# Editing a minibinder against a DUF971 domain-containing protein

The target is a DUF971 domain-containing protein from Pseudomonadota.

Target sequence: MENSSQVGRWSFRFDPDLTDKLYENTPLPNCDCTDCKNFSAAVDQAFSPPFAFLLRRLGIDKSKPAELCHYGTTGEPMPTNGWFHFVGHLDSGRDAWHQTGENTHFLDPEPFPGIRSIGFTTRLALVPDQFLAHPLVQLEFETVVPWVIPVPLA

Starting minibinder: MKKYTYDVIVKTDDGIVEPSEELLIKISKEIERIIKEIEDLENVDIRMKAGDKDIYIRIEEIKD

A model of the two together, with the target as the first chain:
């Protein structure tokens, strides 16, 4: 694995060509709720240019997060957490997820330009089947997604 | 004394579900424990598992 990088406290190796190939074979998220529809329409605005560049450098398709958690009000700027997977190894830097109970973890992220925060972890969740054969790192993000689609009237 | 709000999302394989009263009590106890453990917290993201449920929690400090 020839590519290496350091972002915040984390140093890692990665394979962007393989990651890109895996994303080509990954379907778009099939969540049909209004907040996820807004995310899909707003993806070019949801991620700052530095974060979008990081995703592209890692081989990640920014339209295909493994999960989105929306913590706001439909029709307003939406605080959203989520994550992506990429092929790689986390070589150093304390894992972004800290275990605090048998089944409980909390996130210790770092600020990132133009979004609230990021974090790297090997505590993988919701790994698509096509990724399972590979060493993986999970990139966590926190951003505020602008509201760009019409708001459904009650 | 600091004040906090919580946003909770409970997911199963079939989507978002409303948690039972018993699950809410368990979640509240975990939130209180974590708030005491983490000093100077403005916000924190928490992930819990309970049986077949994935629980996503965002805790935010209320500023006066």

All structures and binding outcomes here are computed predictions, with no affinity measurements behind them.

## Trial 1: D7I, N43V and D45N

On the binder's first strand, D7 grazes target Y71. On its second, N43 has no steady contact, while D45 hydrogen-bonds to target N81, pairs backbones with L107 and lies near the like-charged E142. What do D7I, N43V and D45N do together?

Predicted binding is greatly improved, and this design becomes the parent for further edits. I7 packs against Y71, V43 brushes E142, and N45 keeps the L107 pairing. Added nonpolar contact and relief of charge repulsion may both contribute.

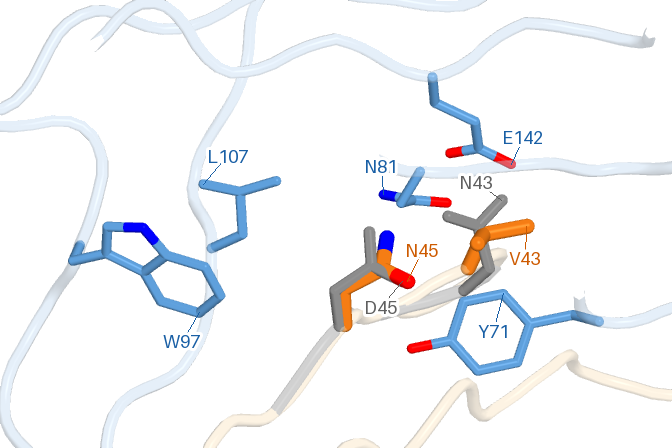
D45N and N43V near target Y71, N81, L107 and E142, with old side chains gray, new ones orange and target residues blue. Only one of the repeated predictions is pictured each time, with dashes for its possible hydrogen bonds; the text goes by what most predictions agree on, which may be fewer bonds.

## Trial 2: K11M, R33Q and E37I

Binder K11, on the first strand, forms a salt bridge with target E67 and a hydrogen bond to the L68 backbone. In the helix, R33 and E37 hydrogen-bond to target T100. How do K11M, R33Q and E37I fare?

They are predicted to impair binding severely, so the parent stays. The variant cannot be placed reliably on the target. Losing polar links in separate regions at once is a plausible cause.

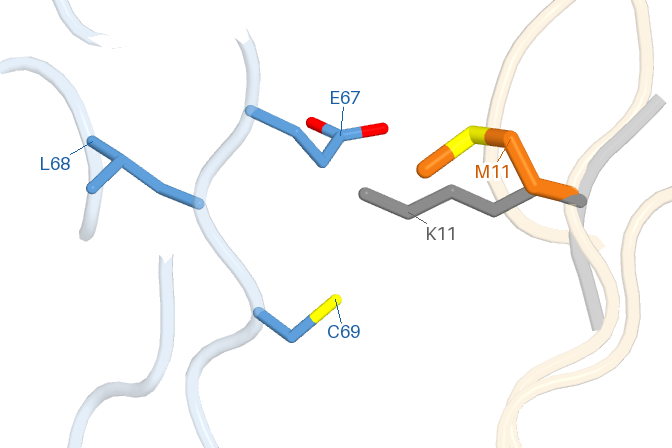
K11M beside target E67, L68 and C69, overlaid on the parent's pose.

## Trial 3: I9S

Binder I9, on the first strand, packs against target C69 and Y71. What happens with the small, polar side chain of I9S?

Predicted binding is sharply reduced, and the edit is dropped. S9 holds no steady contact, the binder shifts, and its R47 loses target W83 and E140. Isoleucine's nonpolar bulk probably helps seat the whole binder.

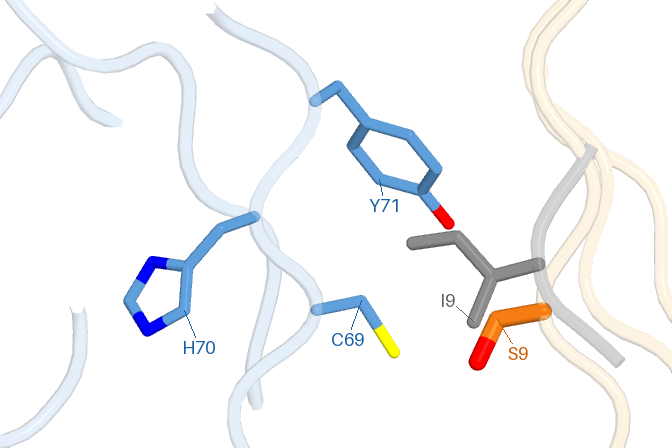
I9S beside target C69, H70 and Y71.

## Trial 4: V44K, N45P and M48F

Along the binder's second strand, V44 grazes target F106, N45 pairs with L107, and M48 rests on T104. What follows from V44K, N45P and M48F?

Predicted binding is greatly reduced, and the parent stands. Yet K44 packs on F106, P45 keeps the L107 contacts, and F48 still meets T104. The contacts do not explain the loss, though proline may strain the strand.

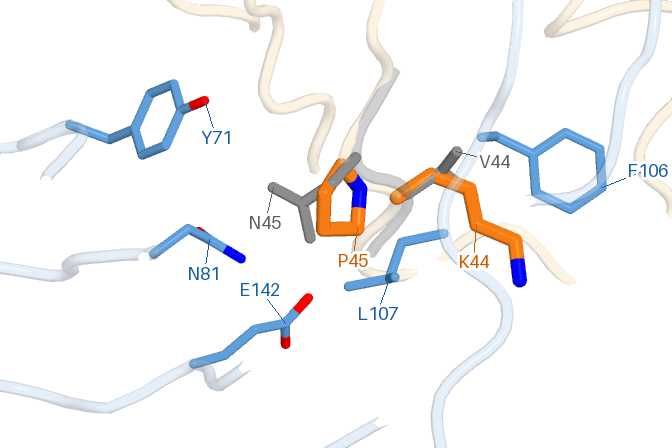
N45P and V44K near target N81, F106, L107 and E142.

## Trial 5: R33S

From the binder's helix, R33 packs on target T100 and hydrogen-bonds to it, backbone included. What does R33S do alone?

It is predicted to impair binding strongly and is not kept. S33 makes no lasting contact. Serine is probably too short to reach T100, a link that appears important in this parent.

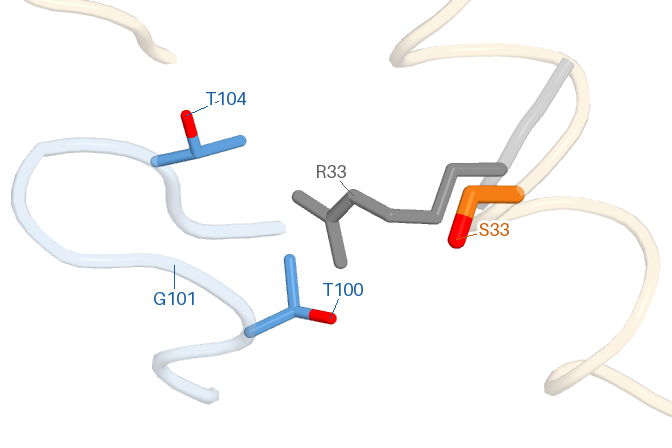
R33S near target T100, G101 and T104.

## Trial 6: K49L and Y56M

Binder K49, on the second strand, pairs backbones with target N103. Y56, on the third, packs against target C69 and W83. How does the design respond to K49L and Y56M?

Predicted binding is heavily reduced, so the parent remains. No trustworthy pose emerges. Methionine may be a poor substitute for the flat ring against W83, but K49L could share the responsibility.

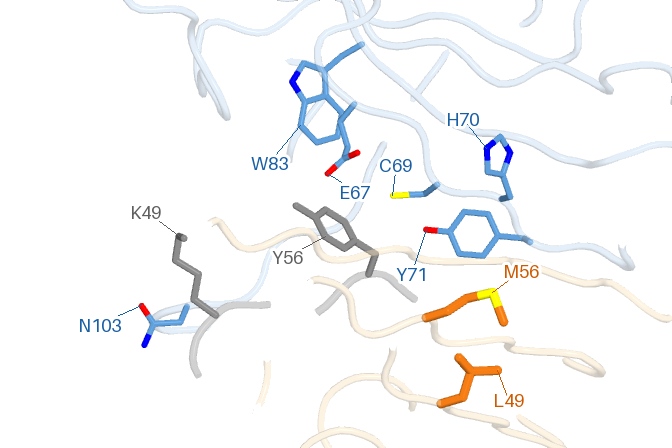
Y56M and K49L, overlaid on the parent's pose, with target C69, W83 and N103 among the residues drawn.

## Trial 7: V8P and S20D

Neither V8, on the binder's first strand, nor S20, in a loop, touches the target steadily. What is the effect of V8P and S20D?

The pair is predicted to improve binding and joins the parent. Neither new residue makes steady contact, and binder R47 even loses its packing on target W83. The contacts offer no explanation; an effect on the binder's own shape is possible.

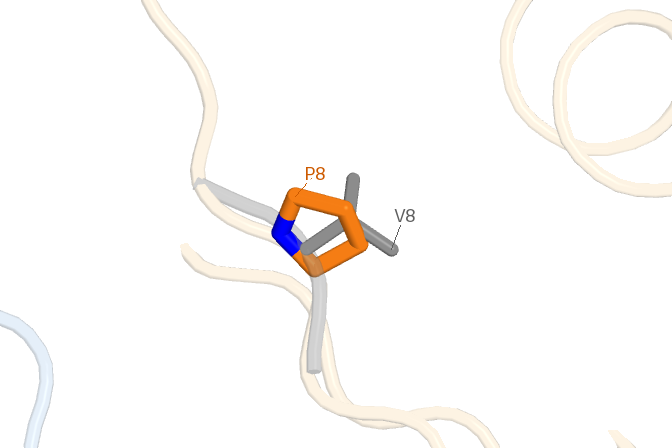
V8P, with no target residue close enough to draw.

## Trial 8: R33Y and E37P

Binder R33 and E37 both hydrogen-bond from the helix to target T100. What do R33Y and E37P bring?

Predicted binding is reduced, and both are discarded. Neither replacement holds a contact. Binder I34 also loses target T100, I38 loses F106, and N45 loses a hydrogen bond to E142. Proline may distort the helix, spreading the effect to its neighbors.

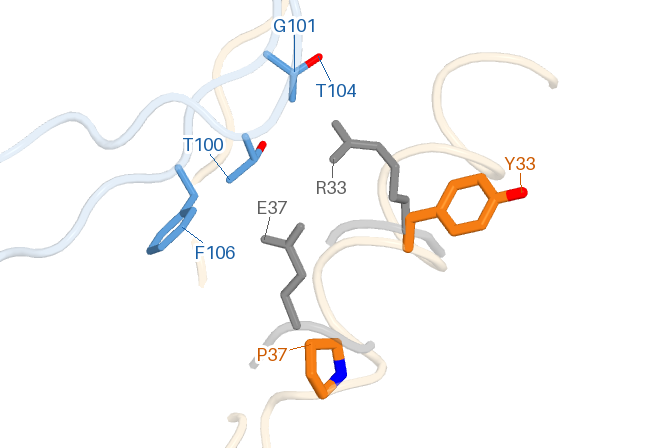
R33Y and E37P near target T100, G101, T104 and F106.

## Trial 9: I7T, N45P and I46L

Binder I7 packs on target Y71. In this parent, N45 hydrogen-bonds to target N81 and E142 besides pairing with L107, and I46 lightly touches W97, T104, H105 and F106. How do I7T, N45P and I46L compare?

They are predicted to impair binding, leaving the parent in place. T7 retains Y71, L46 packs on T104 and F106, and binder V44 and R47 gain packing too. P45 keeps L107 but loses the bonds to N81 and E142, which may outweigh those gains.

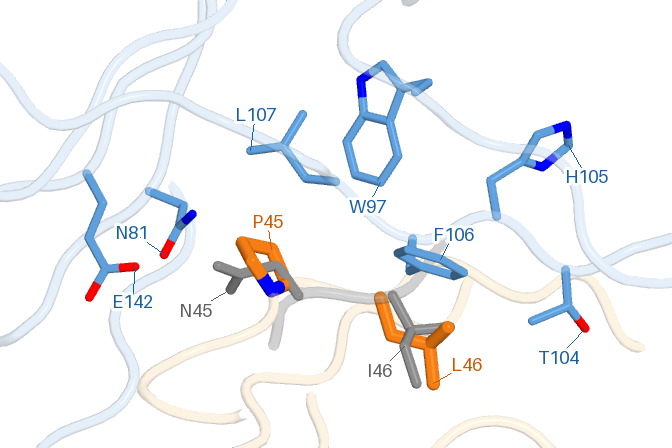
N45P and I46L near target N81, T104, F106, L107 and E142.

## Trial 10: E30Y and R33K

In the binder's helix, E30 hydrogen-bonds to target T104 and R33 to T100. What comes of E30Y with R33K?

Predicted binding is drastically reduced, and neither edit is kept. The binder's placement becomes uncertain. Lysine preserves the charge but not arginine's bonding geometry, and tyrosine may fit poorly beside T104; either could matter.

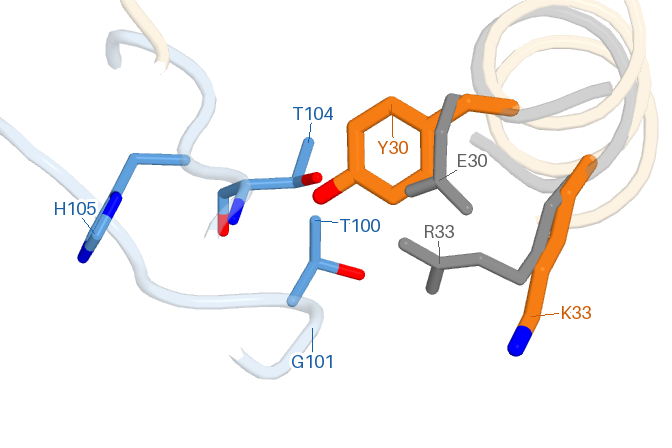
E30Y and R33K near target T100 and T104, overlaid on the parent's pose.

## Trial 11: I46F

Binder I46, on the second strand, only skims target W97, T104, H105 and F106. What does the larger ring of I46F do?

It is predicted to impair binding, so isoleucine stays. F46 packs on T104 and F106, but binder I34 loses target T100. The extra bulk may nudge the helix away.

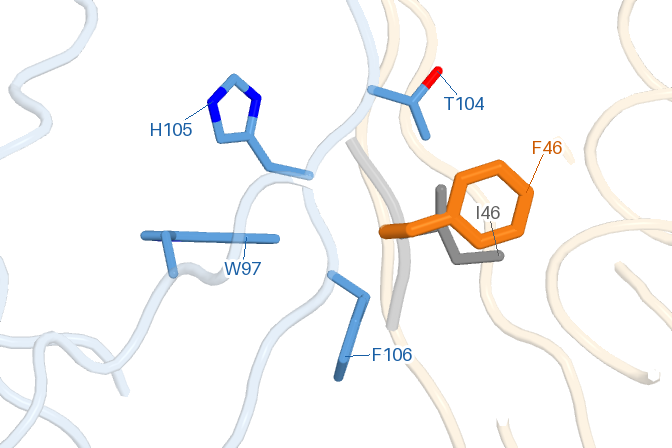
I46F among target W97, T104, H105 and F106.

## Trial 12: V44A and N45T

Binder V44 grazes target F106, while N45 bonds to N81, L107 and E142. Where do V44A and N45T leave the design?

Predicted binding is essentially unchanged, and the parent is retained. A44 loses contact, while T45 keeps L107 and E142 but not N81. Binder I9 gains target H70 and I46 packs on F106, as M48 loses T104. A small, neutral, polar side chain seems sufficient at position 45.

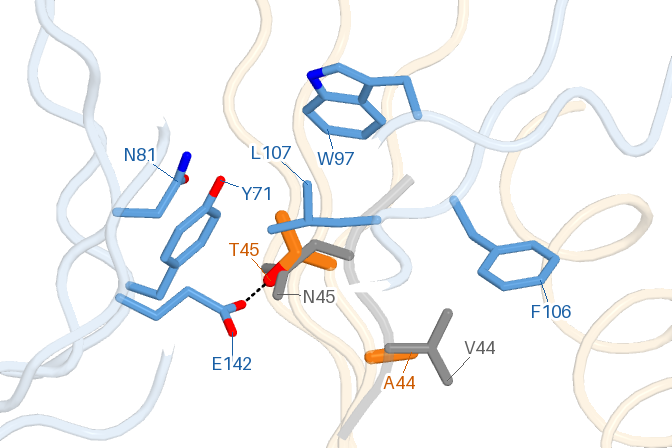
N45T and V44A near target N81, F106, L107 and E142.

## Trial 13: L41F and I46V

L41, in a binder loop, has no steady target contact, and I46 skims target W97, T104, H105 and F106. What happens with L41F and I46V?

Predicted binding is improved, and both are carried forward. F41 makes no steady contact and V46 keeps the same light touch. Elsewhere, binder E37 gains a hydrogen bond to target H98, and R47 regains W83. Less bulk at position 46 may let the helix settle, although L41F could equally contribute.

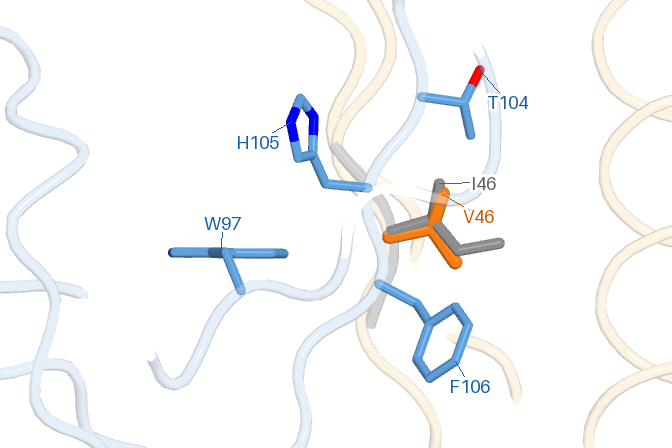
I46V among target W97, T104, H105 and F106.

## Trial 14: E37D and N45F

Binder E37 now hydrogen-bonds to target H98 and T100 and packs on F106. N45 bonds to target N81, L107 and E142. How do E37D and N45F fare?

They are predicted to impair binding and are set aside. D37 loses its contacts, probably for lack of reach, and binder R33 and I38 lose packing on T100 and F106. F45 keeps L107 and packs on target Y71, N81 and E142, but its ring cannot replace the side-chain hydrogen bonds.

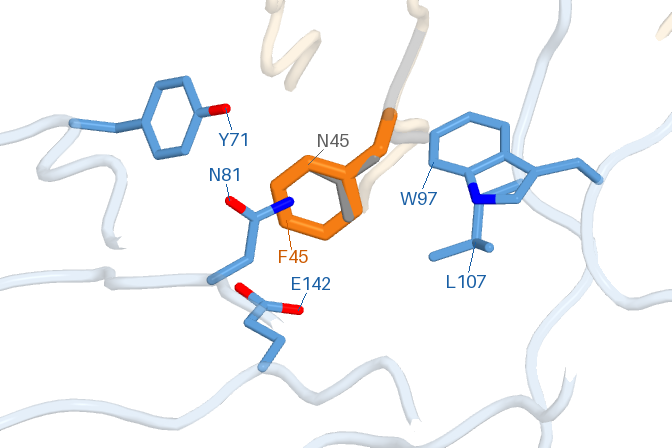
N45F among target Y71, N81, W97, L107 and E142.

## Trial 15: E42W and N45K

E42, in a binder loop, forms a salt bridge with target R116, and N45 bonds to N81, L107 and E142. What is the result of E42W and N45K?

Predicted binding is reduced, so the parent stays. K45 keeps L107, packs on N81 and forms a salt bridge with E142, but W42 holds no contact. Binder R33, V43 and R47 lose packing on target T100, R116 and W83. The new charge pair apparently cannot offset these losses.

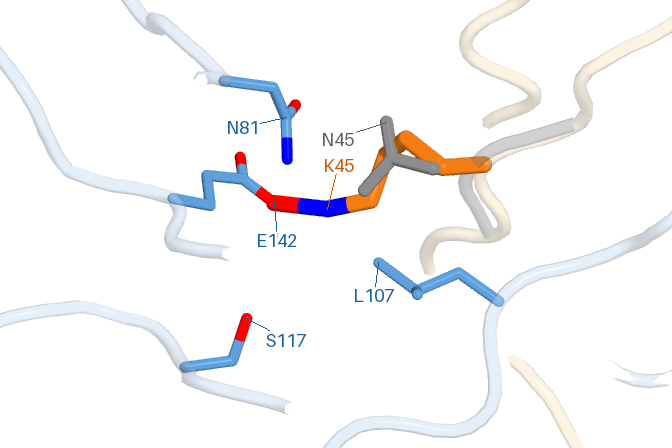
N45K near target N81, L107, S117 and E142.

## Trial 16: M48K

Binder M48, on the second strand, lightly touches target N103 and T104. What does M48K change?

This edit is predicted to impair binding and is dropped. K48 hydrogen-bonds to T104, but binder E42 and V43 lose target R116, and R47 loses W83. Accommodating a charge here may disturb the strand's fit.

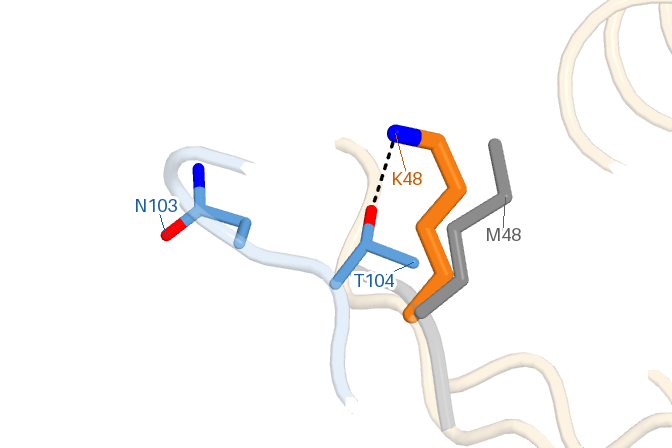
M48K beside target N103 and T104.

## Trial 17: R33S and E42D

Binder R33 hydrogen-bonds to and packs on target T100, while E42 forms a salt bridge with R116. What do R33S and E42D do in this parent?

Predicted binding is about the same, and the parent is kept. S33 again loses contact, D42 preserves the salt bridge, and binder E30 gains packing on target T104. The contrast with trial 5 suggests that the need for R33 depends on context: edits adopted since then, or E42D itself, may compensate.

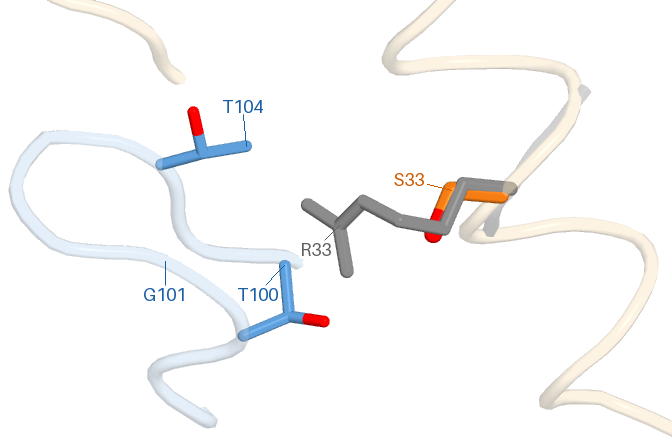
R33S near target T100, G101 and T104.

## Trial 18: R47H

Binder R47, on the second strand, packs on target W83 and W97, pairs backbones with H105 and forms a salt bridge with E140. What does R47H do?

It is predicted to improve binding and is adopted. H47 gives up W83 and E140, keeps W97 and H105, and both packs on and hydrogen-bonds to target R123. A compact, largely neutral ring probably suits that positive neighbor better than arginine does.

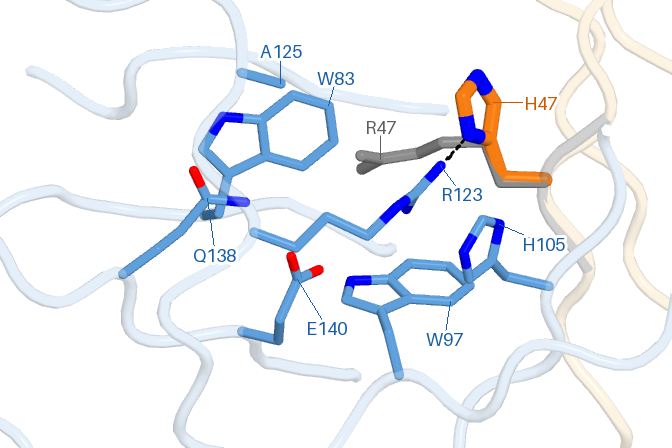
R47H among target W83, W97, H105, R123 and E140.

## What the predictions favor for this target

The best design is the one from trial 18, with greatly improved predicted binding over the start. It carries D7I, V8P, S20D, L41F, N43V, D45N, I46V and R47H.

Final sequence: MKKYTYIPIVKTDDGIVEPDEELLIKISKEIERIIKEIEDFEVVNVHMKAGDKDIYIRIEEIKD

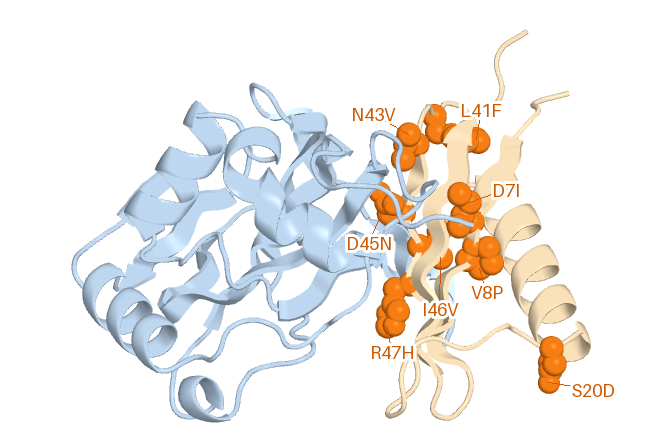
The final complex, with the target pale blue, the binder pale orange and side chains that differ from the start as orange spheres.

The predictions favor a binder strand that pairs with the target's backbone, through binder positions 45, 47 and 49 against target L107, H105 and N103. Position 45 suits a small, neutral, polar residue near target N81 and E142. Position 47 favors histidine against target W97 and R123. Modest nonpolar side chains suit positions 46 and 48, where phenylalanine and lysine, respectively, each reduce predicted binding alone.

Target C69, Y71 and W83 favor nonpolar cover, supplied by binder I7, I9 and Y56, with the clearest evidence for I9. Around this packing, the best design keeps binder K11 against target E67, R58 against E142 and an acidic residue at 42 against R116. Its helix reaches target H98, T100 and T104 with the long polar side chains of E30, R33 and E37, though R33 is dispensable in one setting.

The predictions argue against serine at binder position 9, proline at 37 or 45, and replacing several polar links at once, although the last two warnings rest on combined edits. They also show that a new local contact is a poor guide when other parts of the interface loosen.